# Side chains at the interface of a minibinder and a WYL domain-containing protein

The surface covered by the binder was made largely of β-strands, with exposed hydrophobic side chains interspersed among polar ones. It belonged to the target, a WYL domain-containing protein from *Christensenella*, and the starting design met it with the strands and a loop of an 81-residue minibinder.

Target sequence: MDIIDRTLAFAKREDRPVIVVYQGKKGISQRRVYVRGIAGDKITVYCTQKKAIRVFDRAGVLSAMLADE

Starting binder sequence: SRRERRLKARSIALAREVMRGKGFTVTRAEAHLRPRKKGDIMVVYVWATDSSGRRLAQLVLFRIVDNEPKFLAAFNLRRLN

A model of the two together, with the target as the first chain:
Amino acid sequence: MDIIDRTLAFAKREDRPVIVVYQGKKGISQRRVYVRGIAGDKITVYCTQKKAIRVFDRAGVLSAMLADE
Amino acid sequence: SRRERRLKARSIALAREVMRGKGFTVTRAEAHLRPRKKGDIMVVYVWATDSSGRRLAQLVLFRIVDNEPKFLAAFNLRRLN
């Protein structure tokens, strides 16, 4: 299990925010998220900036680091 | 692999140049290759200090094209205390 997977699982379990760098269809962005679900190749997150649920492809998560507070 | 190690070393060197151009002094860097359908991406974590001595971290991304890292993006990460 790589470090990104461990970080996302920990953040989900502990309800801790994560700074992710994500490559989606529209390009690469940095987002502050709470992980709500991890299922196969999909990650369900709540994006604090957009105040919305998003579904990410796990492969598009290029970096994940726990956020402060 | 030998190719991955060479690409990581090259990407770290390029990331250091990006930081130097911003006036930052790099103290540590780590590179990780991420396989992608539209071309692999090299993710370089860079820890540095600014001209004031404040500690910072950045993520510098390169797309691998013909075995050469090409600059793609950089993001400020949270400040390390």
């Amino acid at each position: 299990m790589d470090i990104i997977d461990r970080t996302l699982a920990f953040a989900k379990r502990e309800d801790r925010p994560v700074i992710v760098v994500y490559q989606g269809k529209k390009g690469i962005s940095q987002r502050r998220v709470y992980v709500r679900g991890i299922a196969g190749d999909k990650i369900t997150v709540y994006c604090t900036q957009k105040k919305a649920i998003r579904v990410f492809d796990r492969a598009g998560v290029l970096s994940a680091m726990l956020a402060d507070e | 692999s030998r190719r991955e190690r060479r690409l990581k070393a090259r990407s770290i060197a390029l990331a250091r140049e990006v930081m130097r151009g911003k006036g930052f002094t790099v103290t540590r860097a780590e590179a990780h290759l991420r396989p992608r359908k539209k071309g692999d991406i090299m993710v370089v974590y860079v820890w540095a200090t600014d001209s004031s001595g404040r500690r910072l971290a950045q993520l510098v991304l390169f797309r691998i094209v013909d075995n050469e890292p090409k600059f793609l993006a950089a993001f400020n990460l949270r400040r390390l205390n």

All structures and outcomes were computed, and none was confirmed by experiment. Each candidate carried substitutions in the binder and was compared with the incumbent, the best design up to that point.

## The binder's fourth strand and central contacts

The first candidate changed Phe75 to Leu, Asn76 to Gln and Arg78 to Gln. Phe75 had rested on the target's Val21, Ile28, Ser29 and Gln30, Asn76 had made a backbone hydrogen bond to Gln30, and Arg78 had engaged the Leu66 backbone and Asp68. With these in place, predicted binding stayed about level, and the starting design was retained. Leu75 reached only Val21, but both glutamines hydrogen-bonded to the target and the binder's Ala57 met its Met65, perhaps in compensation.

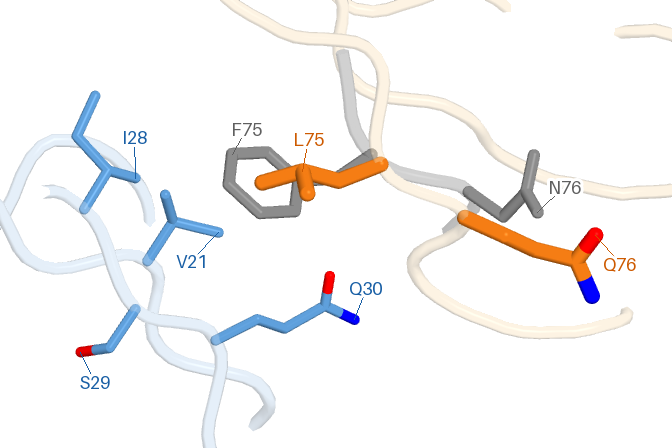
Phe75 to Leu and Asn76 to Gln beside the target's Val21, Ile28, Ser29 and Gln30, with old side chains gray, new ones orange and target residues blue. Here and below, any dashes link polar atoms that lie close in one sampled model; the discussion ignores those that don't recur across predictions.

Arg36 to Val, Ile41 to Asn and Tyr45 to Met came next. Arg36 had hydrogen-bonded to the target's Gln23 and Ala59 backbone, Ile41 had lain against Leu62, and Tyr45 had bonded to Ser63 while touching Met65. The set was a large setback for predicted binding. No reliable pose emerged, possibly because hydrogen-bonding groups and a hydrophobic contact were removed together.

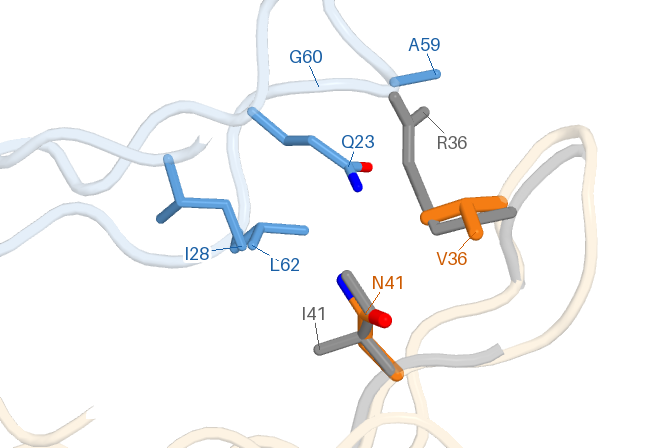
Arg36 to Val and Ile41 to Asn, laid onto the earlier pose near the target's Gln23, Ala59 and Leu62.

Thr49 to Val and Asn67 to Asp altered two residues without lasting target contact. They yielded a tighter predicted binder, which became the incumbent. Neither new residue engaged the target, so the contacts did not explain the gain.

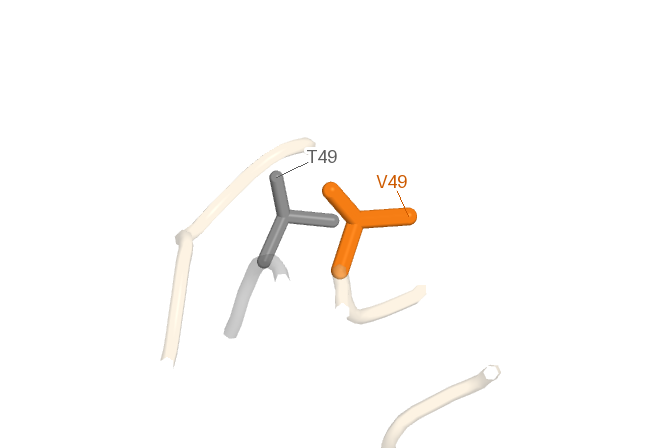
Thr49 to Val, with no target residue close enough to draw.

## The binder's tail and the target's Leu62 to Met65 strand

Leu77 to Ala was paired with Leu80 to Phe. Leu77 had grazed the target's Met65, while in this incumbent Leu80 lay on Ile19 and made a backbone hydrogen bond to Arg32. The predicted result was a loss relative to the incumbent. Ala77 sat against Met65, but Phe80 held no contact and the binder's Leu59 left the target's Val21, suggesting poorer hydrophobic coverage.

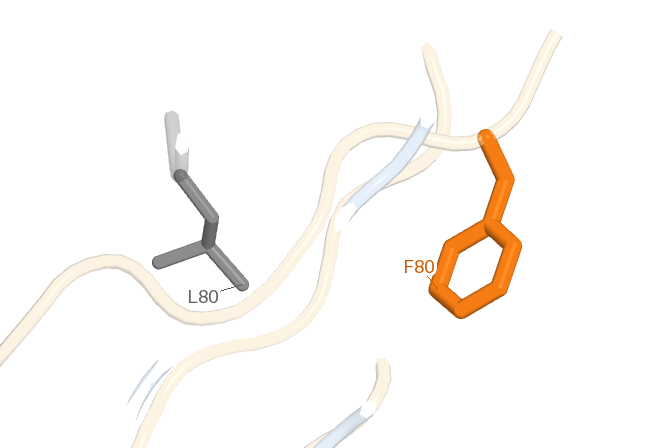
Leu80 to Phe, with the old binder laid onto the new pose and no target residue within drawing range.

Another candidate combined Arg36 to Gln, Val49 to Thr and Asn76 to Gly, at the Gln23 and Ala59 contact, a noncontacting site and the Gln30 contact respectively. It was predicted to bind less readily. Gln36 kept the bond to the target's Ala59 and added packing on Leu62, the binder's Arg63 took over Gln23, and Gly76 retained the backbone bond. With contacts so well preserved, the cost may have lain in glycine's flexibility within a strand or in the reversal at position 49.

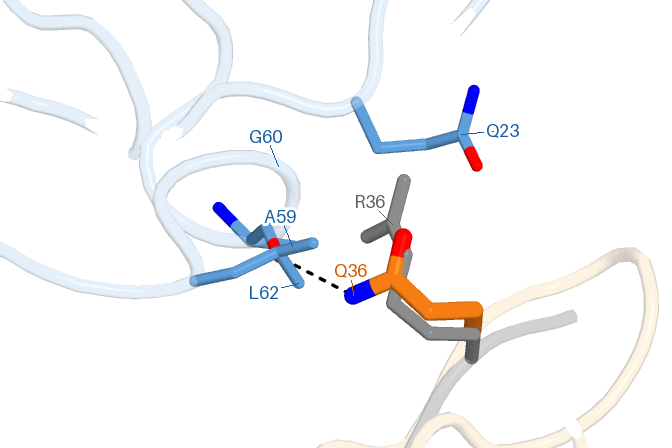
Arg36 to Gln among the target's Gln23, Ala59, Gly60 and Leu62.

Tyr45 to His and Arg63 to Asn replaced the partner of the target's Ser63 and Met65 and a residue that brushed Gln23. Computed affinity slipped. His45 still touched Met65 but made no bond to Ser63, plausibly for want of tyrosine's reach, and Asn63 lost touch with the target.

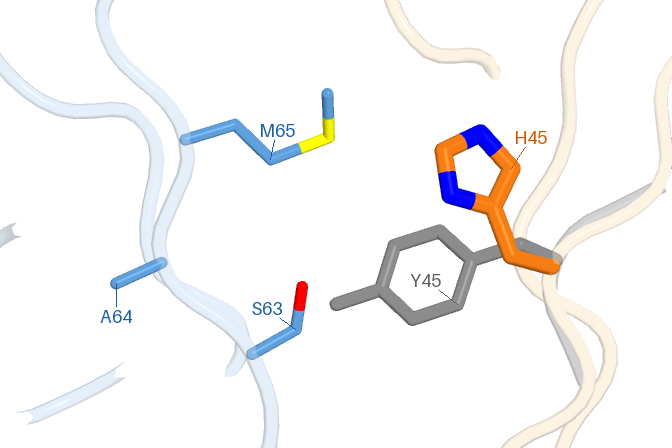
Tyr45 to His beside the target's Ser63, Ala64 and Met65.

Leu77 to Asp and Asn81 to Tyr changed residues in slight contact with the target's Met65 and Arg32, respectively. Predicted binding fell sharply. Asp77 only skimmed Gln30 and Met65, Tyr81 found no partner, and the binder's Leu59 left Val21, although its Val43 and Arg79 gained contacts. A carboxylate was probably costly beside such nonpolar surface.

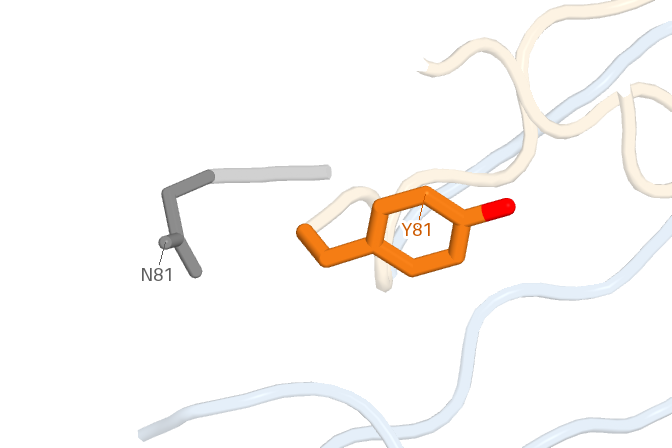
Asn81 to Tyr, with the old binder laid onto the new pose and no target residue near enough to show.

## Around the target's Val21, Gln23 and Ile28

Leu59 to Lys, Phe75 to Trp and Leu77 to Ala were introduced together. Leu59 had covered the target's Val21 and Ser63, Phe75 the patch around Val21 and Ile28, and Leu77 the edge of Met65. This was a major setback for modelled binding, and no dependable pose was obtained. A charge and a bulkier ring may have been hard to accommodate over Val21.

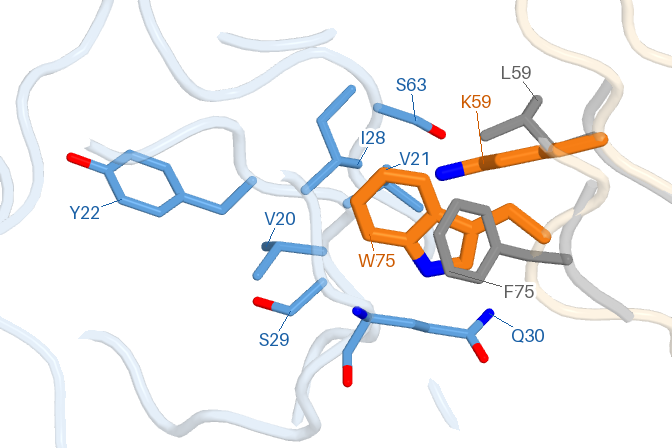
Phe75 to Trp and Leu59 to Lys, laid onto the earlier pose near the target's Val21, Ile28, Gln30 and Ser63.

Arg36 to Gln, at the target's Gln23 and Ala59, was then joined by Arg78 to Lys, at a position without stable contact in this incumbent. The pair yielded a binder predicted to be roughly equivalent, and it was not carried forward. Gln36 again engaged Ala59 and Leu62, the binder's Arg63 bonded to Gln23, and Lys78 lay on Met65. Glutamine thus appeared tolerable at position 36.

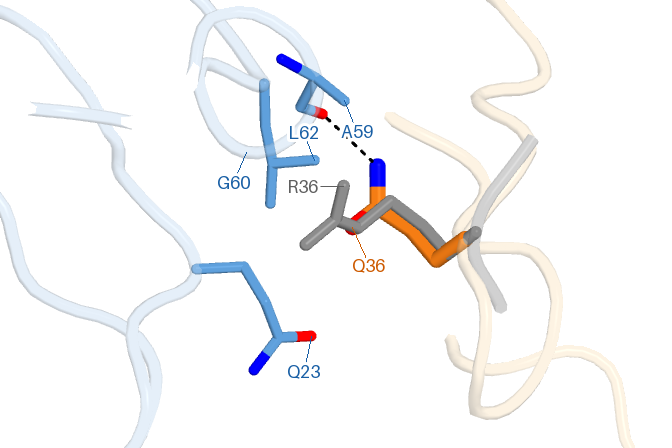
Arg36 to Gln facing the target's Gln23, Ala59, Gly60 and Leu62.

Arg54 to Lys altered a noncontacting residue, while Phe75 to Ala removed the ring from the target's Val21 and Ile28 patch. The predicted result was a heavy loss, with no trustworthy pose. Since leucine had been tolerated at position 75, the likely explanation was that alanine left too much of the patch uncovered.

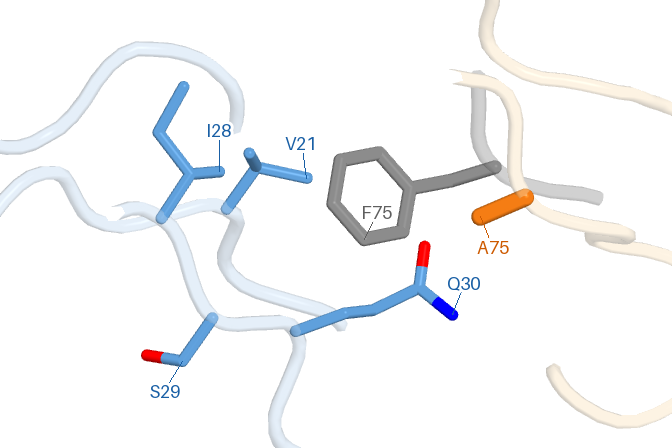
Phe75 to Ala opposite the target's Val21, Ile28, Ser29 and Gln30.

Phe75 to Tyr, on that same patch, accompanied Leu80 to Trp, at the contact with the target's Ile19 and Arg32. The candidate was predicted to bind less readily. Tyr75 kept Val21, Ile28 and Gln30, whereas Trp80, like Phe80 earlier, made no lasting contact. Large rings may have fitted poorly at position 80, though a cost from the tyrosine hydroxyl remained possible.

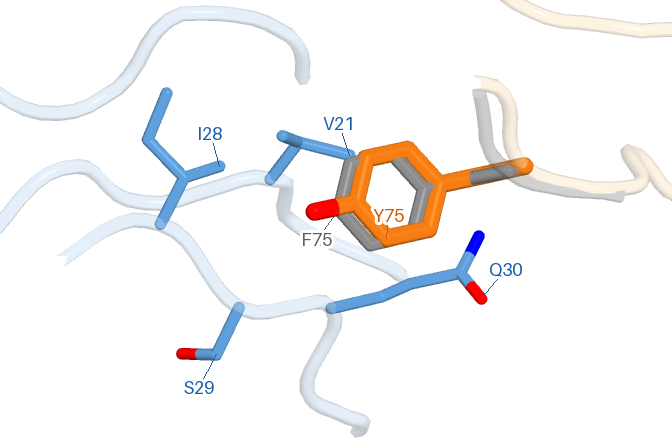
Phe75 to Tyr against the target's Val21, Ile28, Ser29 and Gln30.

## Around the target's Met65 and Ile19

Arg36 to Gln, at the target's Gln23 and Ala59, was next combined with Ala57 to Ile, where alanine had no persistent contact. Predicted affinity climbed steeply, and this candidate became the incumbent. Gln36 and the binder's Arg63 repeated their earlier arrangement, Ile57 reached the target's Met65, and the binder's Arg78 touched Met65 and formed a salt bridge with Asp68. Fuller burial of the methionine was a plausible contribution, although neither substitution was tested alone.

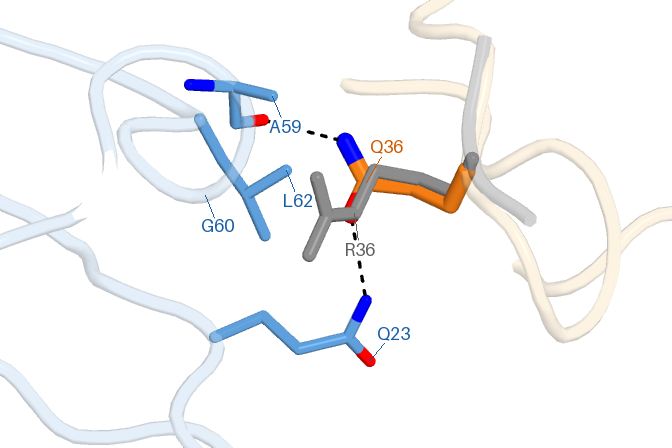
Arg36 to Gln near the target's Gln23, Ala59, Gly60 and Leu62.

Ile57 to Tyr, Leu77 to Glu and Arg78 to Leu replaced three residues now resting on the target's Met65, with Arg78 also paired to Asp68. Predicted binding dropped steeply. Tyr57 stayed on Met65, but Glu77 disengaged, Leu78 turned to Ile19 without the salt bridge, and the binder's Leu59 left Ser63. The hydrophobic cluster around the methionine had apparently been disrupted.

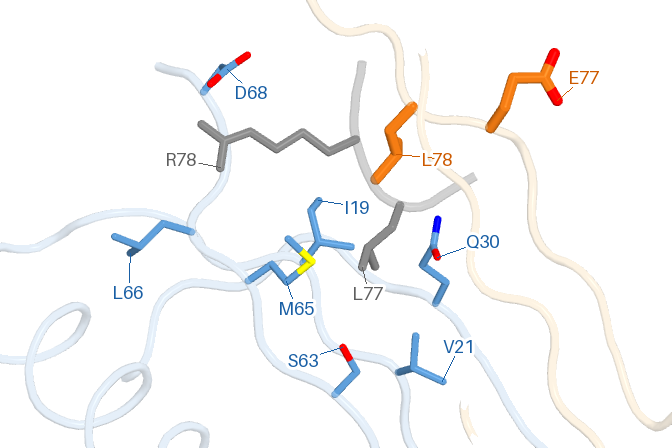
Arg78 to Leu and Leu77 to Glu near the target's Ile19, Met65, Leu66 and Asp68.

Leu61 to Ala, Asn76 to His and Leu77 to Asp affected contacts with the target's Ile28, Gln30 and Met65, respectively. They were a severe setback for computed binding. Each new residue merely grazed its partner, the backbone bond to Gln30 vanished, and contacts elsewhere were reshuffled. Every candidate with an acid at position 77 had fared much worse, consistent with a nonpolar site.

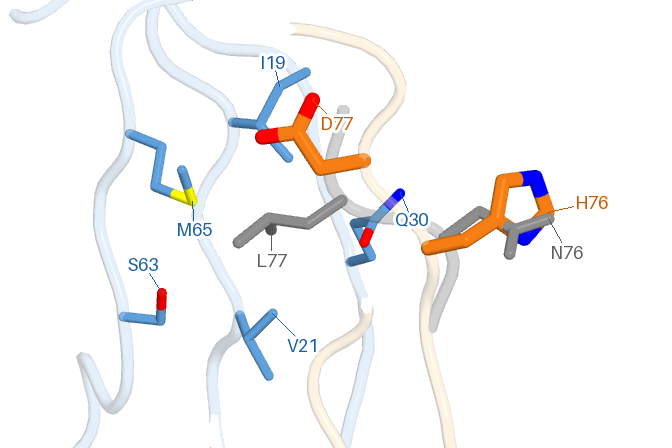
Leu77 to Asp and Asn76 to His near the target's Val21, Gln30 and Met65.

Glu4 to Leu, Val43 to Ala and Leu77 to Met changed a noncontacting helix residue, one that brushed the target's Leu62, and one resting on Met65. They yielded a tighter predicted binder and a new incumbent. Leu4 remained out of contact and Ala43 marginal, but Met77 spanned the target's Ile19, Val21 and Met65. Its long, flexible side chain may have offset contacts lost elsewhere with Ser63, Ile28 and Ser29, though its effect was not isolated.

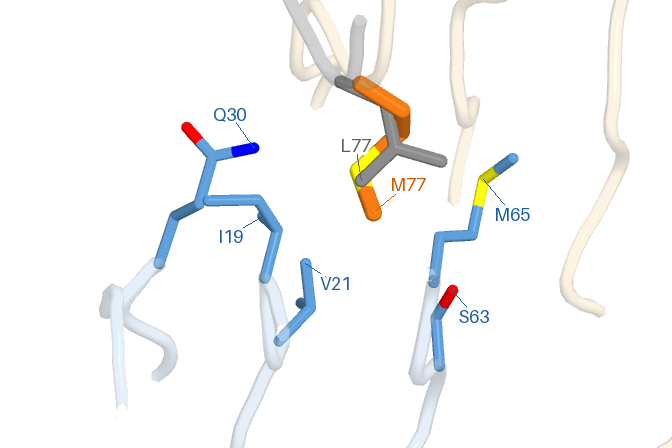
Leu77 to Met beside the target's Ile19, Val21 and Met65.

Lys22 to Arg, Tyr45 to Asp and Met77 to Leu altered a noncontacting residue, the partner of the target's Ser63 and Met65, and that newly extended contact. The predicted result was a loss relative to the incumbent. Asp45 scarcely reached Ser63, and Leu77 touched only Met65. New packing by the binder's Leu59 and Leu61 apparently could not compensate.

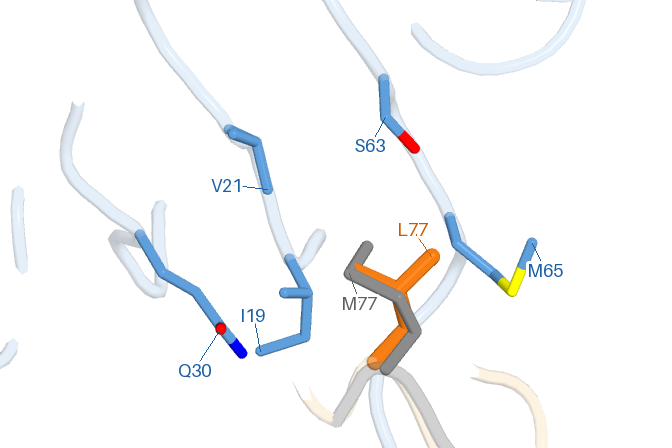
Met77 to Leu beside the target's Ile19, Val21 and Met65.

## The interface as a whole

The best design carried Glu4 to Leu, Arg36 to Gln, Val43 to Ala, Thr49 to Val, Ala57 to Ile, Asn67 to Asp and Leu77 to Met. Its interface was confidently modelled, and its predicted binding far exceeded that of the start.

Best binder sequence: SRRLRRLKARSIALAREVMRGKGFTVTRAEAHLRPQKKGDIMAVYVWAVDSSGRRLIQLVLFRIVDDEPKFLAAFNMRRLN

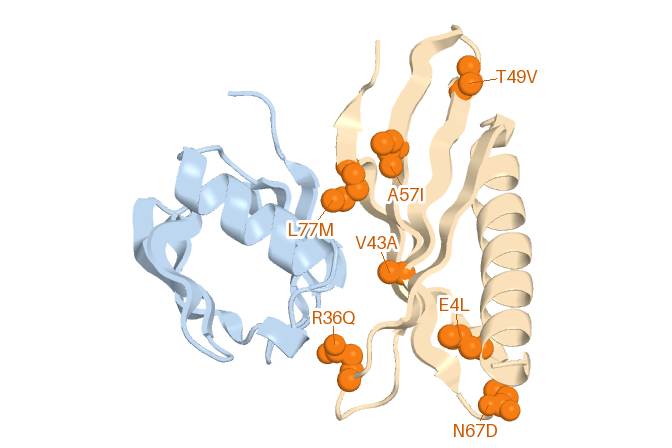
The whole complex, with the target pale blue, the binder pale orange and side chains differing from the start as orange spheres.

The predictions favored continuous hydrophobic cover of the target's Ile19, Val21, Ile28 and Met65, supplied by the binder's Ile57, Leu59, Leu61, Phe75 and Met77. Position 75 appeared to need a substantial nonpolar side chain, and position 77 suited a long, flexible one. Tyrosine at 45 both touched the target's Met65 and bonded to Ser63, while the binder's Arg34, Gln36 and Ile41 enclosed the target's Leu62.

Hydrogen bonds completed the favored interface: the binder's Arg34, Gln36 and Arg78 to the target backbone at Leu62, Ala59 and Leu66, its Arg63 to Gln23, and its Asn76 backbone to Gln30. Although substitutions were always tested in combination, the predictions argued against charge at binder positions 59 and 77, alanine at 61 or 75, replacement of Tyr45, and large rings at 80.